User: My target is an acyl-homoserine-lactone synthase from Pseudomonadota, an enzyme that makes quorum-sensing signals.

Its sequence is: MDYLSGRYDELTTLKRQRLAQYRYQVFVERLGWQLSTPDDFEFDQFDHIGTHYIVAEEDGGNIKGCARLLPTTQPYLLSEVFTSLLGDKPAPCADDIWELSRFTSLDLDAEGGKNEQVMSDENTVGLFMATLEYARTCGVSHLVSVSPIAIGRLLKRGGIDYKWLAPPQVLDNRTLGACYITVQ

My starting 66-residue minibinder is: PTVAEIVEKGRQAIAAENYEAIWNWWPIAIYTLHFDKTITEEEKEQLREIIREQRKALAANARRQQ

Predicted starting complex, target first:
């Protein structure tokens, strides 16, 4: 498993295309997210020249996972779309706090029952550790993420310090919160 | 860049089938549409149009690779 990391403008156009297609296949097709994404590409207003990516790849650039990071000094998903998850608290805005979004380790090429029916924690932990390592090299001290409440079990098992910025809420039949994660 | 420049660069890239340029200008158009508070409603509509045209060109190119 190879991890590529960098800004939007540091990815080749082929990598950008493959990433957008992978995100569509995972979030729209497999997970059923109701996103307005045409033509098998999952790209939104938070995918811009200042956005950072981590891409997990195997042979021939076959994508096995991805993550997206946004500096909180730029518009980001929590502050622009999910403000209710903050309650009365202000959205984080600091050079050393970035947002994590579009995190997945789903292997689209795995035999249909195995990895699809039982999430592989090892691939998920590997991608998450690679994401934390990249964030640390960028001077990031904390990540904020709009996350399902179940993510807490993964973070706890990994020994990752975290807290919810406000009580989680039920949105679209999911319990979501603004998760605040310490980068070691 | 100005909205006029973003639209012109997008159109030039589409006409030239310069997919690298389309991939570079498309996010600038999207960012400007959503986050630039100084643009007019007419400029927003121009951005929506070029974003749609750019996305269509990228999708057609991706289908040719299949």
């Amino acid at each position: 498993m190879d991890y590529l990391s960098g800004r939007y403008d540091e990815l080749t156009t082929l990598k950008r295309q493959r990433l957008a297609q992978y995100r569509y296949q995972v979030f729209v097709e497999r997970l059923g997210w109701q996103l307005s994404t045409p033509d098998d590409f999952e790209f939104d207003q938070f995918d811009h020249i200042g956005t950072h990516y981590i891409v997990a790849e195997e042979d021939g650039g076959n994508i096995k996972g991805c993550a997206r990071l946004l500096p909180t000094t730029q518009p980001y998903l929590l502050s622009e779309v999910f403000t209710s998850l903050l309650g009365d608290k202000p959205a984080p805005c600091a050079d050393d706090i970035w947002e994590l979004s579009r995190f997945t380790s789903l292997d689209l090429d795995a035999e249909g029952g195995k990895n699809e029916q039982v999430m592989s924690d090892e691939n998920t932990v590997g991608l998450f550790m690679a994401t934390l390592e990249y964030a640390r090299t960028c001077g990031v001290s904390h990540l904020v993420s709009v996350s399902p409440i179940a993510i807490g079990r993964l973070l706890k098992r990994g020994g990752i310090d975290y807290k919810w910025l406000a009580p989680p809420q039920v949105l679209d039949n999911r319990t979501l919160g603004a998760c605040y994660i310490t980068v070691q | 860049p100005t909205v006029a420049e973003i639209v012109e660069k997008g159109r030039q890239a589409i006409a030239a089938e310069n997919y690298e340029a389309i991939w570079n200008w498309w996010p600038i158009a999207i960012y400007t549409l959503h986050f630039d508070k100084t643009i007019t409603e007419e400029e927003k509509e121009q951005l929506r149009e070029i974003i749609r045209e750019q996305r269509k060109a990228l999708a057609a190119n991706a289908r040719r690779q299949q």

Where does it sit?

Advisor: Binder helices 2 and 3 lie against target helix residues such as Y8, R16 and Q17, and loop residues such as D39, F41, F43, Q45 and Q74. All structures and effects here are computed predictions, and real binding may differ.

User: Compare each binder mutant with the incumbent, the best design so far. F35 touches target Q45, F46, P75 and E80, and L58 touches target F41. Is F35->L/L58->Y worth synthesizing for tighter binding?

Advisor: No, it is predicted to bind far worse, with no reliable placement on the target. Losing one ring or adding the other could be responsible.

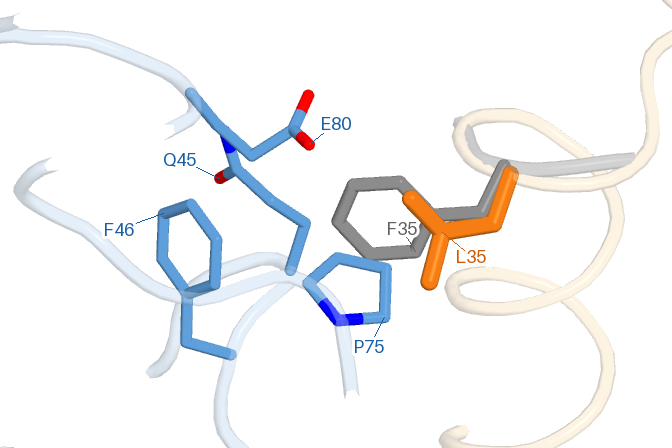
F35->L overlaid on the earlier pose near target Q45, F46, P75 and E80, with the old side chain gray, the new orange and target residues blue. Each close-up shows one of several predicted models, with close polar atoms joined by dashes; the text counts only contacts that most of the models share.

User: E49 has no stable target contact, and A59 rests on target D39. Does binding go down after E49->Q/A59->Q?

Advisor: No, predicted binding goes up, and this becomes the incumbent. Q49 makes no lasting contact and Q59 only grazes target D39, D40 and F41, so contacts don't explain the gain. Shedding a negative charge may suit this acidic site.

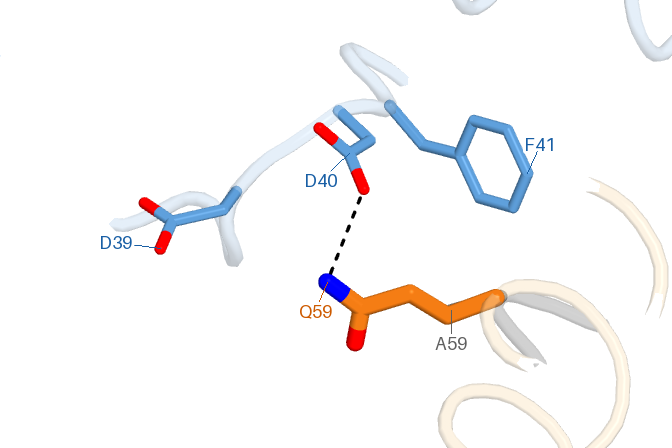
A59->Q beside target D39, D40 and F41.

User: P27 lies against target Y8, while A60 is off the interface. How does P27->A/A60->E compare with the incumbent?

Advisor: It is expected to bind much more weakly. A27 still meets Y8, but target R16 trades its hydrogen bond with binder N24 for a salt bridge with binder E20. Proline may shape helix 2 usefully, or the added negative charge may be unwelcome.

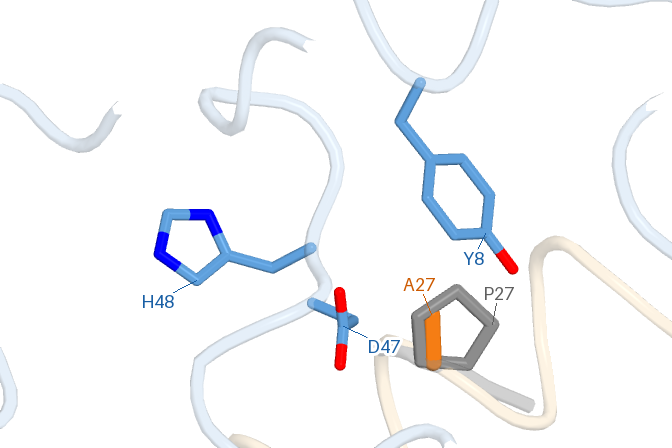
P27->A with target Y8, D47 and H48.

User: W23 contacts target T13, R16, Q17 and F43, with a backbone hydrogen bond to Y8. R55 touches target P38. Is W23->Y/R55->I better or worse?

Advisor: Worse, by prediction. I55 keeps P38, and Y23 keeps most partners but swaps target F43 for F41. The smaller ring may fill this spot less well, though neither change is isolated.

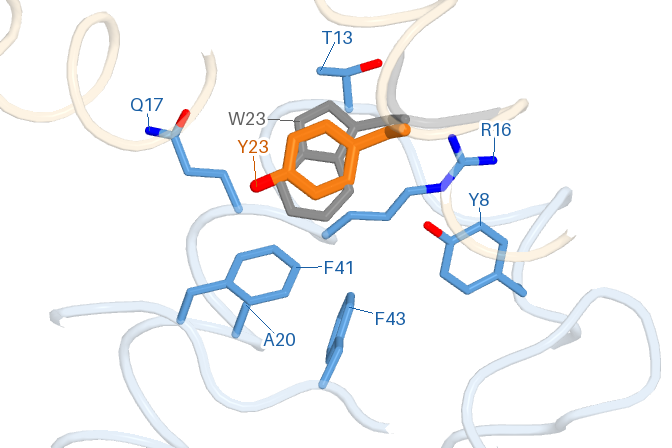
W23->Y among target Y8, T13, R16, Q17, F41 and F43.

User: I28 has no regular target partner, and Q59 brushes target D39, D40 and F41. Is I28->T/Q59->K tolerated without losing affinity?

Advisor: No, modelled affinity drops. K59 only skims the same residues despite its complementary charge, and binder Y31 loses its hydrogen bond to target Q74. Threonine might weaken the binder's own packing.

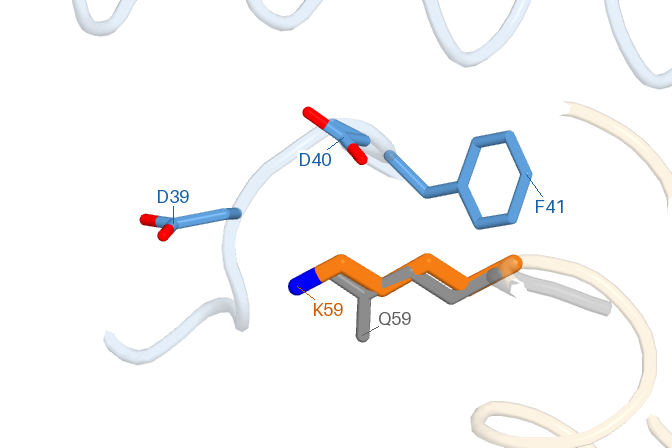
Q59->K near target D39, D40 and F41.

User: R63 grazes target D40, and Q65 hydrogen-bonds to target Q17. R63->W/Q65->A: keep or toss?

Advisor: Toss; predicted binding worsens sharply. W63 hardly reaches D40, and A65 loses Q17. Removing the hydrogen bond, the positive charge beside an aspartate, or both probably accounts for it.

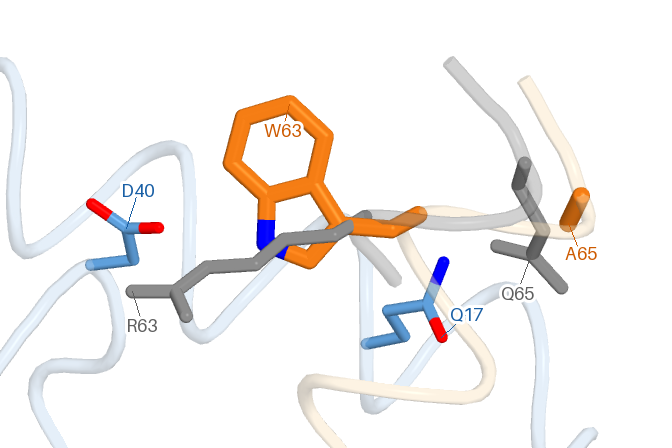
R63->W/Q65->A with target Q17 and D40.

User: L58 sits against target F41. Is L58->Y alone worth making?

Advisor: No, it is expected to bind far worse, and no dependable pose emerges. Tyrosine may be too bulky or polar here. This change could suffice to explain the first mutant, leaving the effect of F35->L unknown.

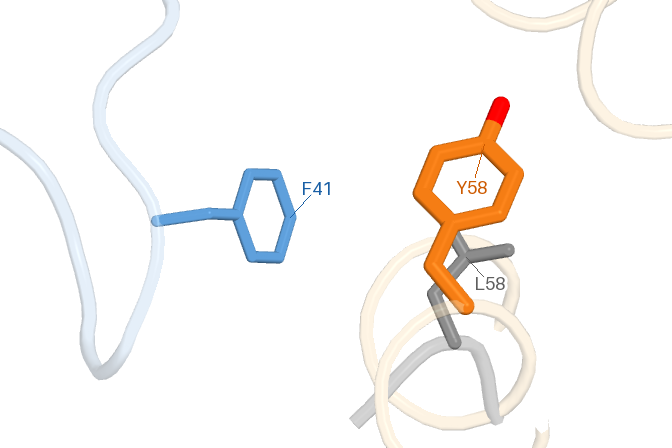
L58->Y beside target F41.

User: N24 hydrogen-bonds to target R16. Does binding fall with N24->D?

Advisor: No, computed binding stays level, so the incumbent stands. D24 forms a salt bridge with R16, but the cost of stripping water from the charges may cancel the benefit.

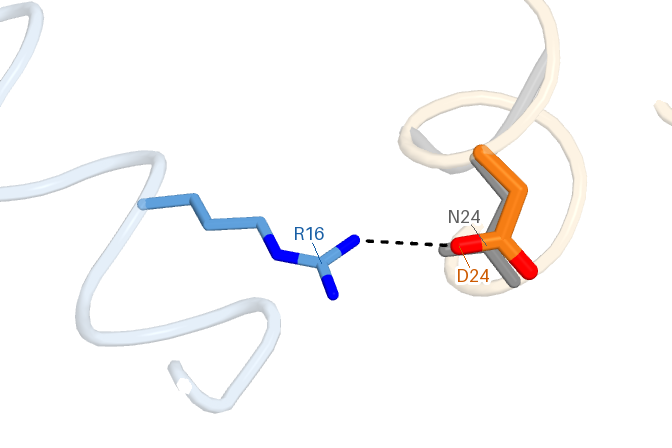
N24->D beside target R16.

User: Q59 lightly touches target D39, D40 and F41. How does Q59->L compare?

Advisor: It is predicted to bind about as the incumbent does, so Q59 stays. Leucine sits more snugly on all three, and binder R55 gains a hydrogen bond to the F41 backbone. Putting a nonpolar group against two aspartates may offset the extra contact.

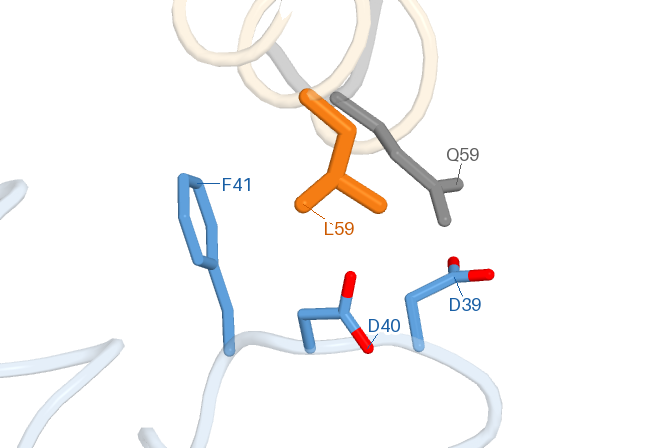
Q59->L with target D39, D40 and F41.

User: Y31 rests on target H48 and P75 and hydrogen-bonds to Q74. Does Y31->N leave binding better or worse?

Advisor: Far worse in the prediction, which cannot place the binder with confidence. Asparagine is probably too short to replace both the ring's packing and the hydroxyl's reach.

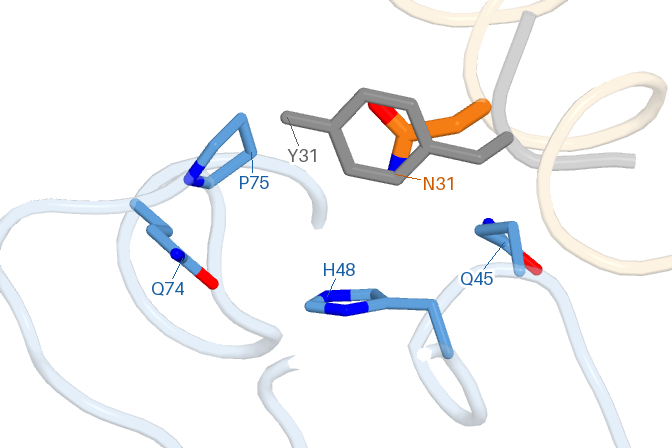
Y31->N near target Q45, H48, Q74 and P75.

User: W23 meets target Y8, T13, R16, Q17 and F43, and R55 meets target P38. Is W23->H/R55->F tolerated?

Advisor: No, much of the predicted affinity is lost. F55 retains P38, while H23 loses F43 and keeps the rest. This again suggests that position 23 favors a large ring, though F55 may contribute.

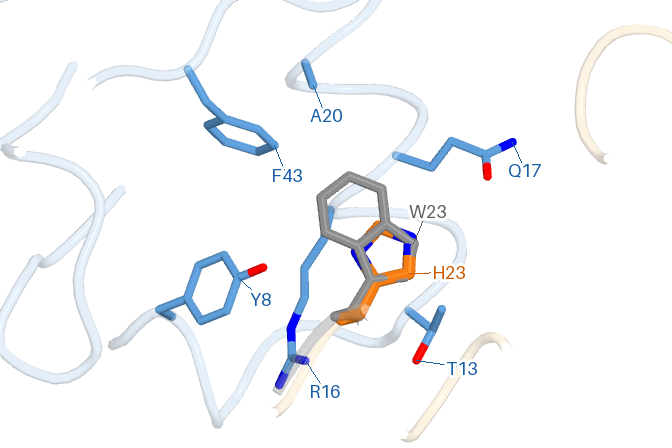
W23->H among target Y8, T13, R16, Q17 and F43.

User: I30 and H34 both lean on target Q45. Keep or toss I30->L/H34->Q?

Advisor: Toss; modelled binding weakens. Q34 holds on to Q45, but L30 only brushes target D44 and Q45. Isoleucine's shape may fit better, although either change could matter.

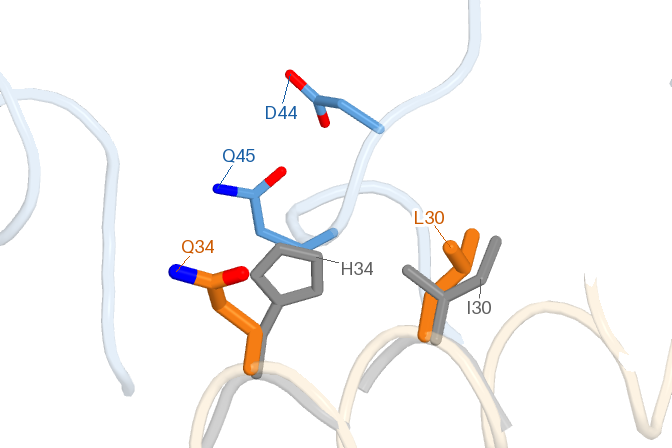
I30->L/H34->Q with target D44 and Q45.

User: E20 touches target T13. Is E20->S worth synthesizing?

Advisor: Probably not; predicted binding looks unchanged. S20 scarcely reaches T13, and binder Y31 loses target Q74 and P75, while binder P27, I30 and R55 gain contacts. These shifts may balance out.

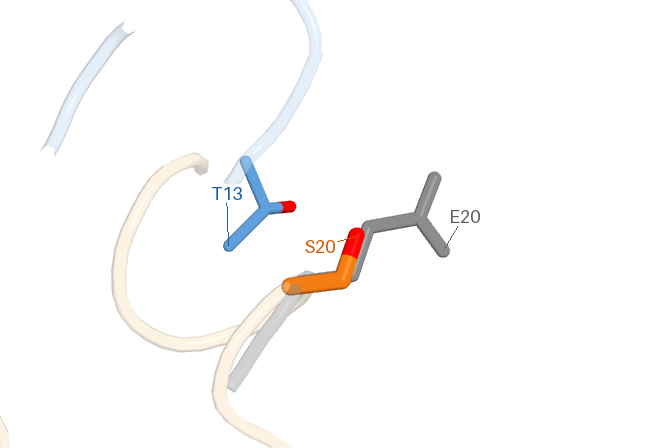
E20->S beside target T13.

User: Y31 contacts target H48, Q74 and P75, and F35 contacts target Q45, F46, P75 and E80. Does Y31->I/F35->Y lower binding?

Advisor: Yes, computed binding falls steeply, leaving no trustworthy pose. Losing Y31 is a plausible cause given the asparagine mutant, but the new hydroxyl at 35 may also fit poorly.

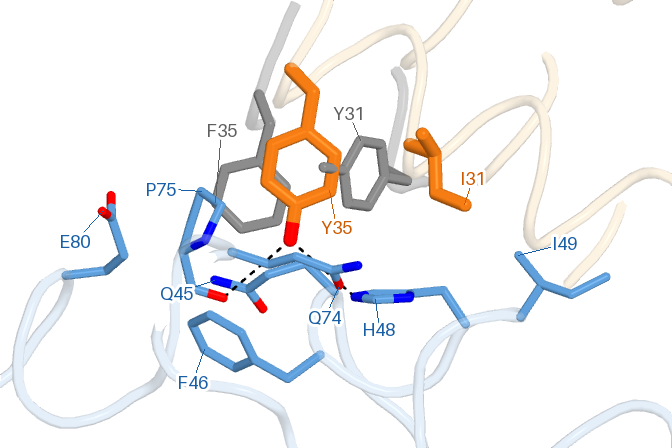
Y31->I/F35->Y near target Q45, F46, H48, Q74, P75 and E80.

User: H34 touches target Q45, and A62 touches target Q17 and F41. How does H34->F/A62->L compare?

Advisor: Expected binding is about equal, so the incumbent remains. F34 keeps Q45, and L62 lies against target Q21, D40 and F41. Both positions seem to have room for larger nonpolar groups, unless opposing effects cancel.

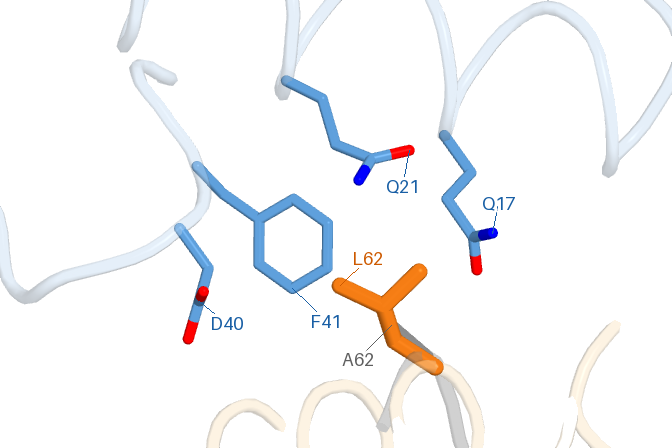
A62->L with target Q17, Q21, D40 and F41.

User: R55 rests on target P38, and K56 has no lasting target contact. Is R55->V/K56->R better or worse?

Advisor: Better, by prediction, making it the new incumbent. V55 still meets P38 and R56 stays off the interface, so contacts offer no clear reason. Compact valine may suit the proline, whereas the larger isoleucine and phenylalanine appear only alongside W23 changes and can't be judged separately.

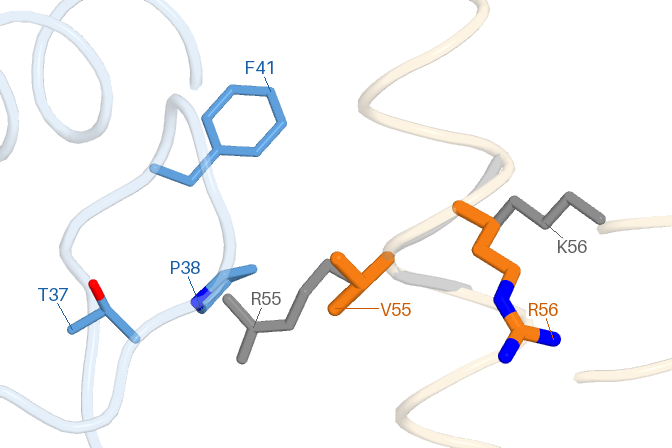
R55->V/K56->R near target T37, P38 and F41.

User: W26 lies against target F43. Is W26->V tolerated?

Advisor: Yes, and predicted affinity even improves, so this becomes the incumbent. V26 has no stable target contact, but binder I30 now reaches F43. Removing the bulky ring may let helix 2 settle more comfortably.

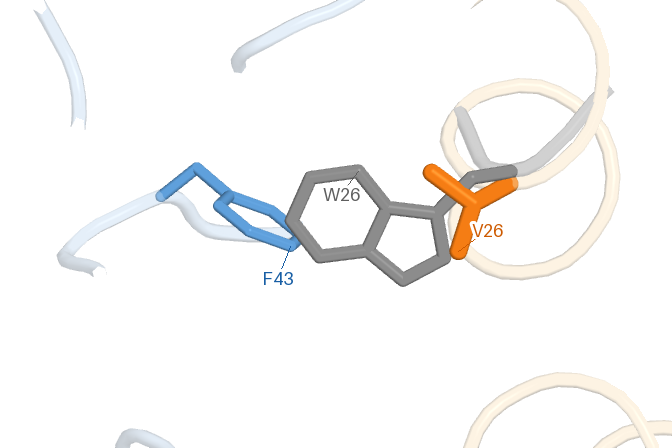
W26->V beside target F43.

User: W23 now meets target Y8, T13, R16, Q17, F41 and F43. Q59 touches target F41 and hydrogen-bonds to the D39 backbone. W23->S/Q59->L: keep or toss?

Advisor: Toss; modelled binding worsens. S23 hydrogen-bonds to Y8 and R16 but loses Q17 and both phenylalanines. L59 shifts to target Q17, Q21 and D40, and binder R63 loses its salt bridge to D40. Since Q59->L looks neutral in an earlier incumbent, the missing tryptophan is the likelier cause.

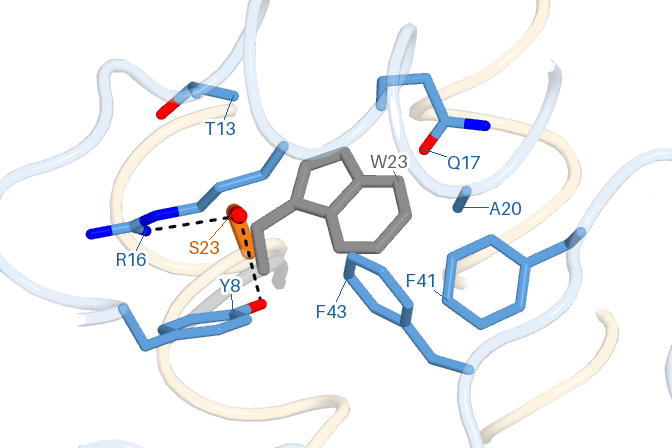
W23->S among target Y8, T13, R16, Q17, F41 and F43.

User: Which design is best overall?

Advisor: The one carrying W26->V/E49->Q/R55->V/K56->R/A59->Q, which has a confident pose and is predicted to bind far better than the start.

Its sequence is: PTVAEIVEKGRQAIAAENYEAIWNWVPIAIYTLHFDKTITEEEKEQLRQIIREQVRALQANARRQQ

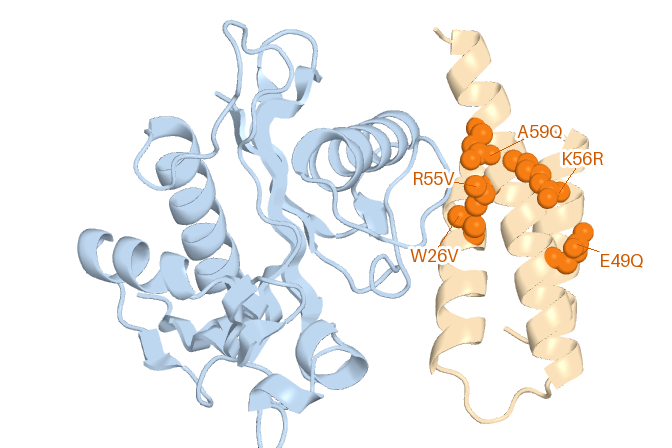
The final complex, with the target pale blue, the binder pale orange and side chains that differ from the start as orange spheres.

User: What does this target want from a binder?

Advisor: On binder helix 2, the predictions favor tryptophan at 23, spanning the target's R16 and Q17 and its loop phenylalanines, and tyrosine at 31, reaching target H48 and Q74. On helix 3, they favor leucine at 58 against target F41.

With less certainty, because the changes come in pairs, they favor keeping binder P27, I30 and F35 for packing, valine at 55, and polar Q59, R63 and Q65 facing target D39, D40 and Q17 respectively. Binder positions 20, 24, 34 and 62 appear more permissive.

The predictions argue against shrinking 23 or 31 and against tyrosine at 58. They also don't reward contact for its own sake: valine beats tryptophan at 26, and neither a salt bridge at 24 nor closer packing at 59 improves expected binding.